Student: What is the target, and where does the binder sit?

Tutor: It is a DUF982 domain-containing protein from an unclassified Rhizobium. The binder, a nanobody, is modelled against its N-terminal strand and a neighboring helical surface. All structures and outcomes here are computed, not measured.

Student: The target sequence is: MGEVVAVQMKAHWSMPVSITTPQRLIKVVRGPEEAHAALMHAWPDGVHRDRFLSAKRACIAALCGRQTPQYARTMFVYACQEARIPYREGNLPL

The starting nanobody, numbered sequentially, is: QVQLQESGGGLVQPGGSLRLSCAASGLSSGINVMSWYRQAPGKERELVATTVLKTGDTQYADSVKGRFTISRDNAKNTVSLQMNSLKPEDTAVYYCNLAQPRGSWLYHYWGQGTQVTVSS

Structure prediction before any mutation:
């Protein structure tokens, strides 16, 4: 049985992104995992374009350690802009 | 409680194929991201391929696209890396990695590695 080594790192953004989903729900997105879930499950149909794809890729890259969580946040915000999803950046919910 | 067991490494001639496997236990109910990394002597460890177990989304390093395929068997909690058209520069120790977010922290679990040698 292979022995494993565990390494932990901070995954959450210091500044969350709050979005309003197409179902008019407020979601506070705190890091790459939650951003990936929002892209997969809360994005409007028909707006899966370049920035959506880049954000999805960046979130996965951050989760596997290939990219920083901060880069994934930047790409996630760009995807919100592309899809015209209302969002707010900040430490407090909307 | 997380356990990772790599297998399938070996010696192969250039142009040959190998299939690596990684069996995992201790998966979370949330996202589980499994990856293959490799490290050649004197070089930094590099990402080779990644899959998200729940969704099947994959990513590959440019150097292996078209030659390597990552796949998953969620019933067995196993990921595999099919490596075709192997080149001497693919020689490395290949590591299985499991990434799990837990609260505000991301945990990476590393296997012990399996040697792949491509020799003419």
């Amino acid at each position: 049985m292979g022995e494993v080594v565990a390494v932990q790192m901070k995954a959450h953004w210091s500044m969350p992104v709050s979005i309003t989903t197409p179902q008019r729900l407020i979601k506070v997105v705190r890091g790459p995992e939650e951003a990936h879930a929002a892209l997969m499950h809360a994005w409007p149909d028909g707006v899966h374009r370049d920035r959506f794809l880049s954000a999805k890729r960046a979130c996965i890259a951050a989760l596997c350690g290939r990219q920083t969580p901060q880069y994934a946040r930047t790409m996630f915000v760009y995807a919100c802009q592309e899809a015209r999803i209302p969002y707010r950046e900040g430490n407090l919910p909307l | 409680q997380v356990q990772l067991q790599e297998s399938g490494g070996g010696l192969v001639q250039p142009g040959g194929s190998l299939r690596l496997s990684c069996a995992a236990s201790g998966l979370s109910s949330g996202i589980n991201v499994m990856s293959w990394y490799r490290q050649a002597p004197g070089k930094e460890r590099e990402l080779v391929a990644t899959t998200v177990l729940k969704t099947g989304d994959t990513q590959y390093a440019d150097s292996v696209k078209g030659r390597f395929t990552i796949s998953r068997d969620n019933a067995k909690n196993t990921v595999s890396l099919q490596m075709n058209s192997l080149k001497p520069e693919d020689t490395a120790v290949y590591y299985c990695n499991l990434a799990q977010p837990r609260g505000s922290w991301l945990y990476h679990y590393w296997g012990q590695g399996t040697q792949v040698t491509v020799s003419s």

What about binder mutations G103→D and Y109→T? In CDR3, G103's backbone hydrogen-bonds to target H12, and Y109 touches target A6.

Tutor: This variant ranks about level with the incumbent, our best design so far, which stays. The pose shifts, D103 loses the bond, and T109 meets target V4. New contacts elsewhere may compensate.

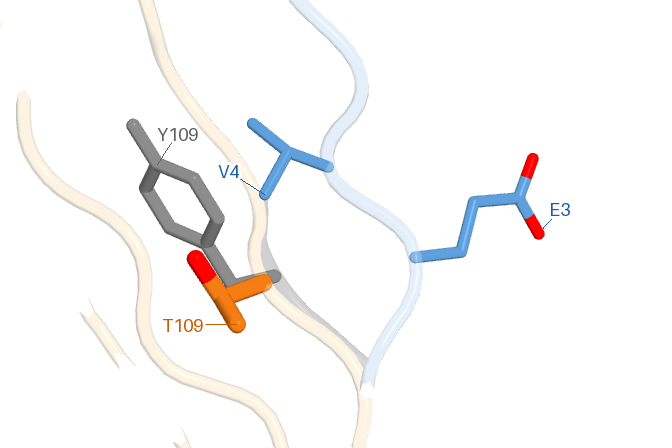
Y109→T near target E3 and V4, with the old side chain gray, the new orange and target residues blue. Only one of the repeated predictions is pictured each time, with dashes for its possible hydrogen bonds; only those that persist from model to model count as bonds in the text.

Student: And I31→H with T50→M? I31 in CDR1 touches target E33 and H36; T50 in CDR2 touches target C64.

Tutor: The pair ranks worse. H31 hydrogen-bonds to both partners and M50 adds target I60, but binder D57 loses its salt bridge to target K56, perhaps outweighing those gains.

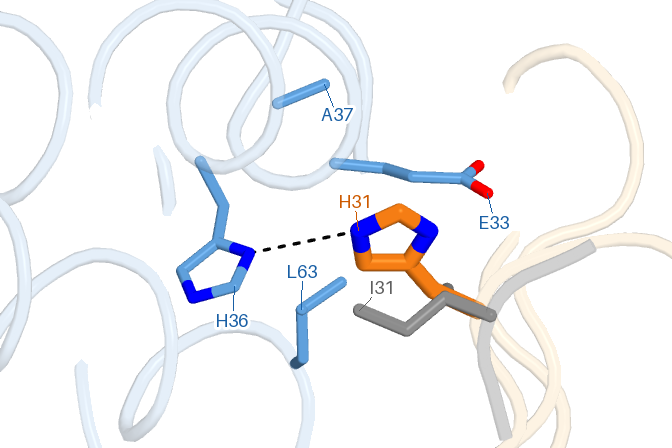
I31→H beside target E33 and H36.

Student: What of V52→D, D57→F, S104→P and Y109→W? V52 and D57 contact target I60, D57 makes that bridge, S104 bonds to the target backbone at A11 and H12, and Y109 touches A6.

Tutor: They are predicted to be very harmful, leaving no reliable pose. Proline lacks a backbone NH and phenylalanine cannot form a salt bridge; either could matter.

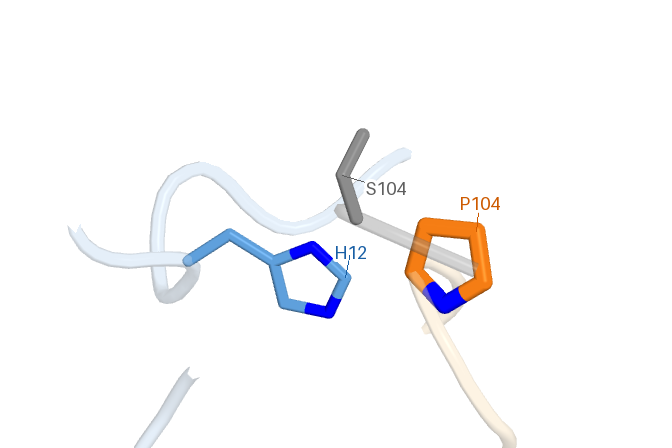
S104→P beside target H12.

Student: Consider T50→K, T55→R, W105→I and L106→G. The threonines touch target C64 and M40, W105 lies along Q8 to K10, and L106 meets M9 and L63.

Tutor: That ranks far worse, with uncertain placement. Glycine may loosen the CDR3 stretch that pairs with the target strand, though no mutation is isolated.

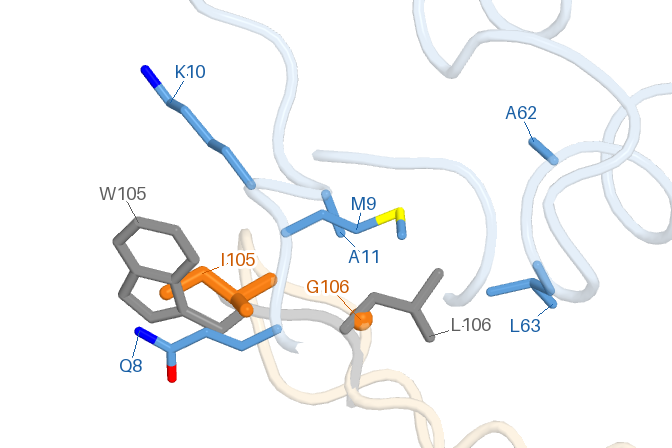
L106→G and W105→I near target Q8, M9, K10 and L63.

Student: How about T55→M, A99→G, P101→L and L106→F? On the target, T55 touches M40, A99 grazes L63, P101 meets E33, and L106 pairs with M9's backbone.

Tutor: These are predicted to be harmful. M55 and L101 only brush the target, G99 has no steady contact, and F106 pairs with target V7 instead. Looser packing may be responsible.

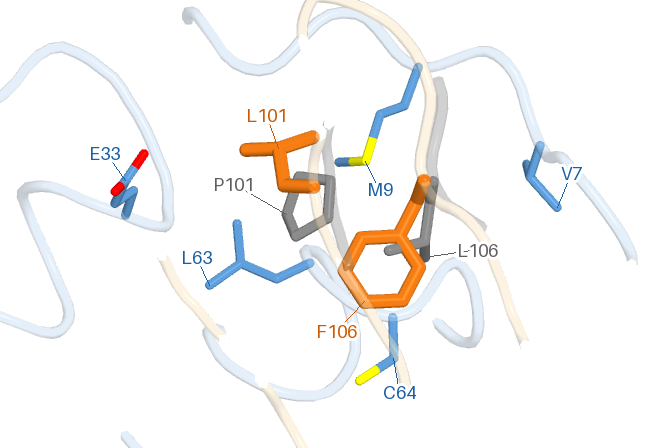
L106→F and P101→L near target V7, M9, E33 and L63.

Student: And A99→S, S104→R, W105→S and L106→F, where the old residues contact target L63 and Q8 to H12?

Tutor: The variant ranks worse. S99 and S105 hydrogen-bond to target L63 and Q8, but R104 loses its backbone pairing and S105 covers less strand, plausibly the greater cost.

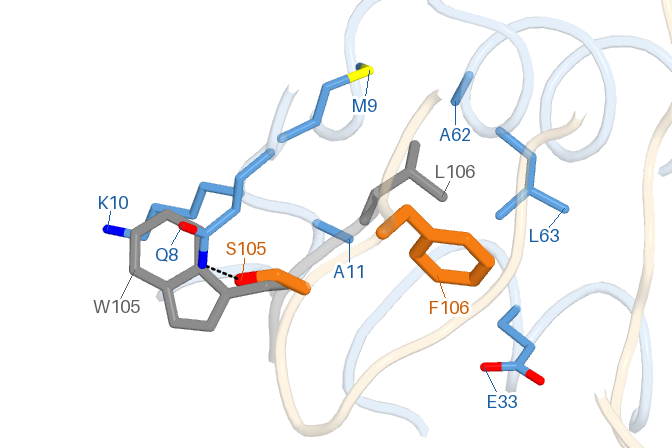
L106→F and W105→S near target Q8, M9, A11 and L63.

Student: What about A99→F, P101→R, L106→F and Y107→N? Their present target partners include L63, E33, M9 and Q8, respectively.

Tutor: It ranks far worse, and no dependable pose emerges. Several bulkier side chains might crowd target L63.

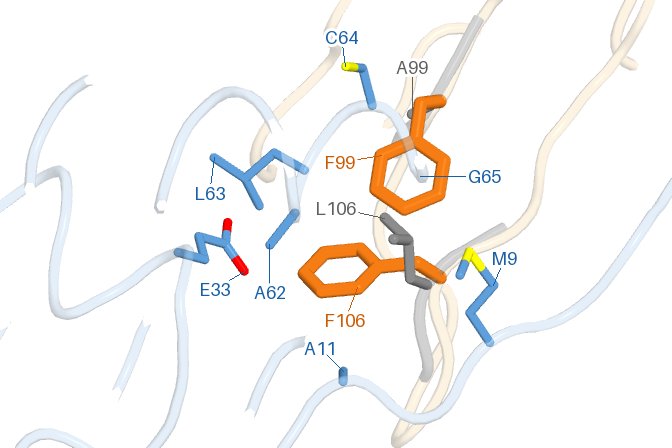
L106→F and A99→F near target M9, L63 and C64.

Student: Take T50→I, Q59→S, P101→N and S104→Y. Q59 hydrogen-bonds to target R57's backbone; the others touch target C64, E33 and H12.

Tutor: Together they are predicted to be very harmful. Serine may be too short to reach R57, but the pose is too uncertain to tell.

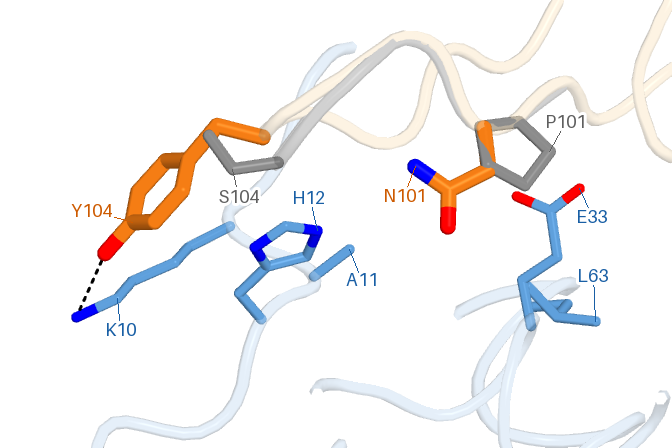
S104→Y and P101→N near target H12 and E33.

Student: And S35→I with G103→T? S35 grazes target C64, while G103 bonds to target H12.

Tutor: This ranks worse. I35 rests against C64, but T103 disengages and binder S104 loses its bond to target A11. A branched residue may strain this turn.

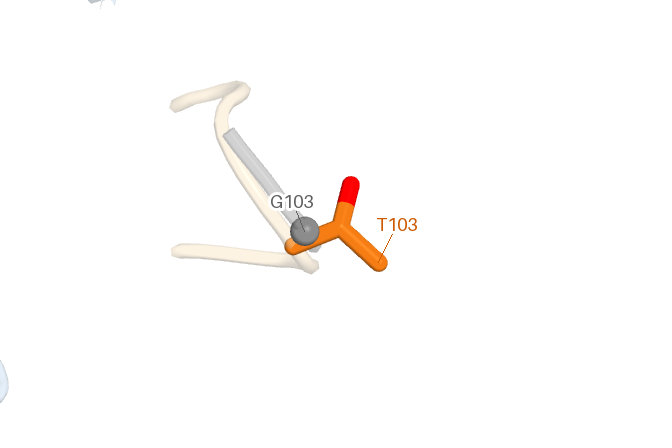
G103→T, with no target residue close enough to draw.

Student: What of A99→T and Y109→P, next to target L63 and A6?

Tutor: They rank far worse, without a trustworthy pose. Proline could distort the backbone between binder H108 and W110, which both pair with the target strand.

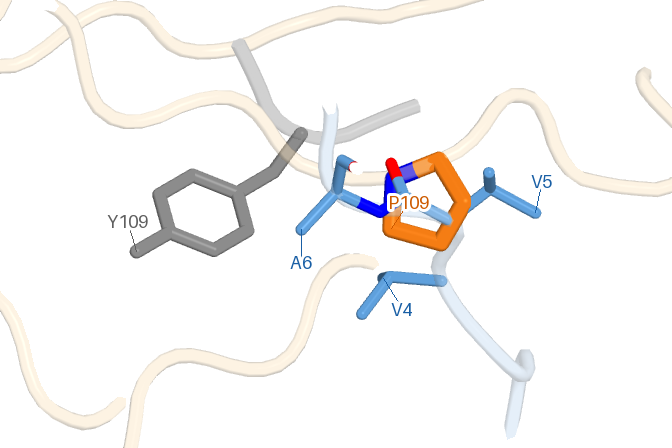
Y109→P near target V4, V5 and A6.

Student: How do V33→S, T50→S, A99→T and W105→Y fare? The first three sit by target L63 and C64, and W105 covers Q8 to K10.

Tutor: The set ranks far worse. Y105 keeps its contacts and T99 meets C64, but both serines merely skim the target. Stripping cover from this hydrophobic patch probably hurts.

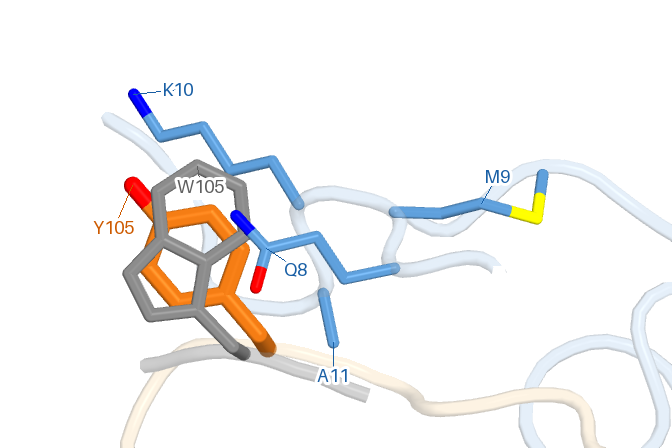
W105→Y along target Q8, M9 and K10.

Student: And Y107→S with H108→F? Y107 hydrogen-bonds to target Q8; H108 bonds to the target backbone at V7 and L63 and touches M9 and C64.

Tutor: They are predicted to be harmless, and the incumbent stays. S107 keeps the Q8 bond, while F108's added packing against target V7 and G65 may offset the lost L63 bond.

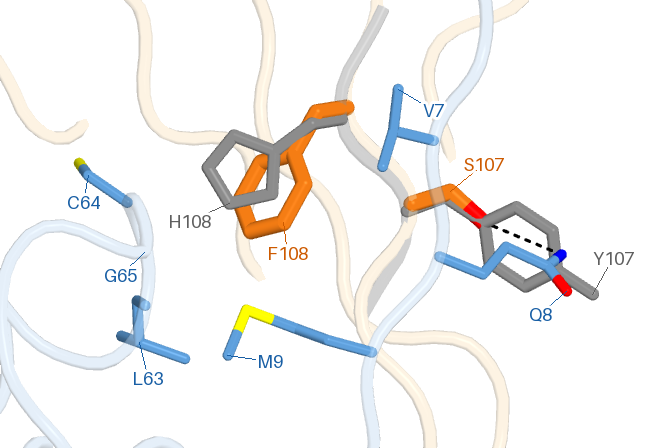
H108→F and Y107→S near target V7, Q8, M9 and C64.

Student: Consider A99→E and L106→D, which replace residues beside target L63 and, for L106, M9.

Tutor: The prediction is very harmful, with no credible pose. Burying two carboxylates against nonpolar side chains is probably costly.

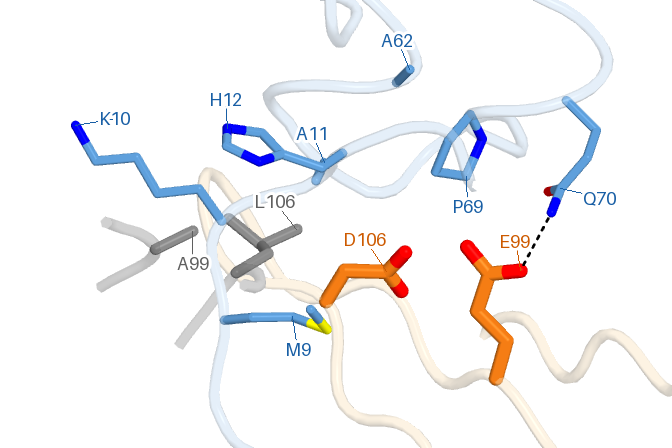
L106→D and A99→E near target M9, A11 and A62.

Student: What about S35→A and Y109→K, by target C64 and A6?

Tutor: That ranks worse. A35 loses contact and K109 reaches target G2 and V4 as the pose shifts. Binder V33 leaves target L63, but the first variant tolerates that, so the cause is unclear.

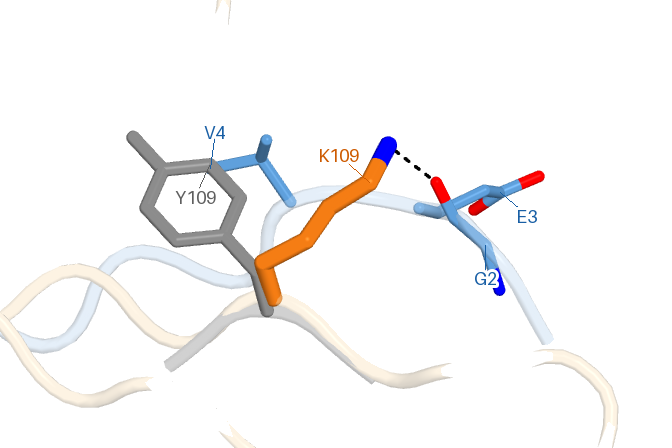
Y109→K near target G2, E3 and V4.

Student: And S104→W with H108→L? S104 pairs with target A11 and H12; H108 lies against target M9 and C64.

Tutor: This ranks better and becomes the incumbent. W104 keeps the A11 bond, L108 keeps both packing partners, and binder Y37 now hydrogen-bonds to target R66. Leucine may suit these nonpolar surroundings, though neither mutation is isolated.

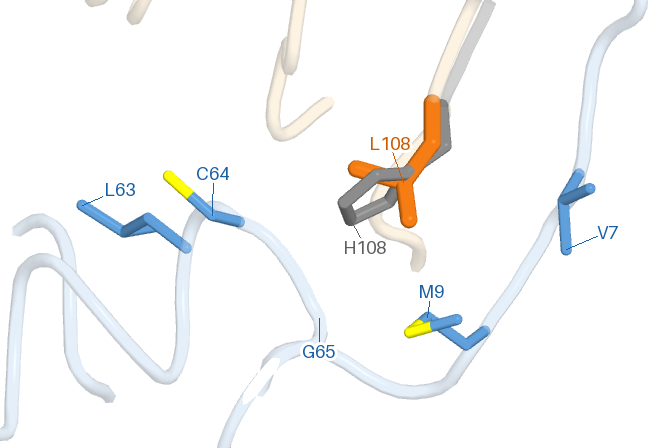
H108→L near target V7, M9 and C64.

Student: From there, what of V33→I, T55→D, W104→S and L108→Y? On the target, V33 and L108 touch C64, T55 touches M40, and W104 touches H12.

Tutor: They are predicted to be helpful and carry forward. I33 spans target I60, L63 and C64, while Y108 packs more broadly and hydrogen-bonds to target G65's backbone. D55 still touches M40. Fuller hydrophobic coverage may explain the gain, and tryptophan at 104 appears dispensable.

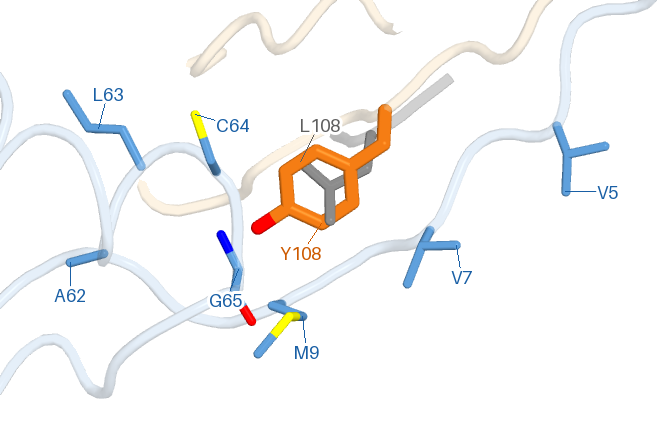
L108→Y near target V7, M9, C64 and G65.

Student: How about I31→F and A99→V? I31 now contacts target E33 and L63, and A99 touches target C64.

Tutor: The pair ranks better, giving a new incumbent. F31 adds target H36, V99 stays against C64, and binder S104 now pairs with target K10. Somewhat larger nonpolar side chains may fit more snugly.

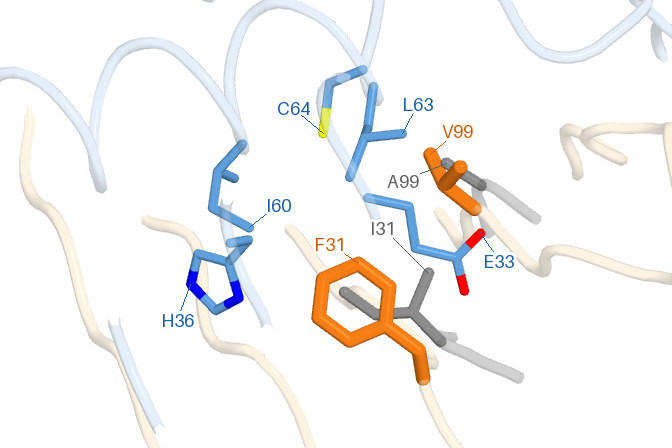
I31→F and A99→V near target E33, H36, L63 and C64.

Student: And K54→R, P101→I, W105→Y and L106→T? K54 has no steady target partner, P101 touches E33, W105 covers V7 to M9, and L106 meets K10 and L63.

Tutor: This ranks better, and all four are kept. R54 brushes E33, Y105 retains V7 and M9, and T106 keeps only its backbone bond to target Q8. I101 picks up K10 and L63, possibly taking over leucine's packing role.

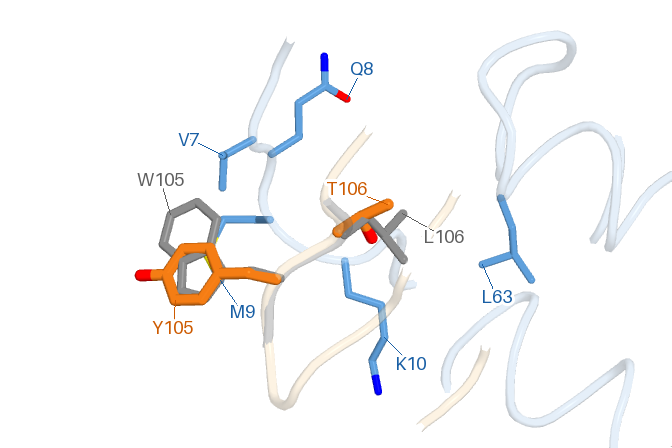
L106→T and W105→Y along target V7, Q8, M9 and K10.

Student: Which design is best overall?

Tutor: That last variant, which ranks far better than the start and has a confidently predicted interface: QVQLQESGGGLVQPGGSLRLSCAASGLSSGFNIMSWYRQAPGKERELVATTVLRDGDTQYADSVKGRFTISRDNAKNTVSLQMNSLKPEDTAVYYCNLVQIRGSYTYYYWGQGTQVTVSS

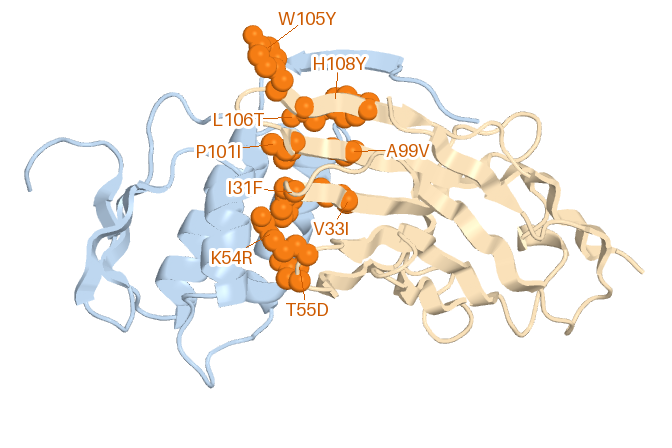
The final complex, with the target pale blue, the binder pale orange and side chains that differ from the start as orange spheres.

Student: What does this target want from a binder?

Tutor: The predictions favor a CDR3 whose backbone pairs with the target's N-terminal strand, here through binder positions 104, 106 and 108. They also favor nonpolar cover over target I60, L63 and C64, supplied by binder F31, I33, V99, I101 and the ring of Y108. Around that patch, binder D57 forms a salt bridge with target K56, and binder Y37 hydrogen-bonds to target R66.

Because mutations come in groups, individual credit remains an inference. Still, the predictions argue against proline at binder 104 or 109, acids at 99 and 106, and shrinking 33 and 50 to serine beside the hydrophobic patch.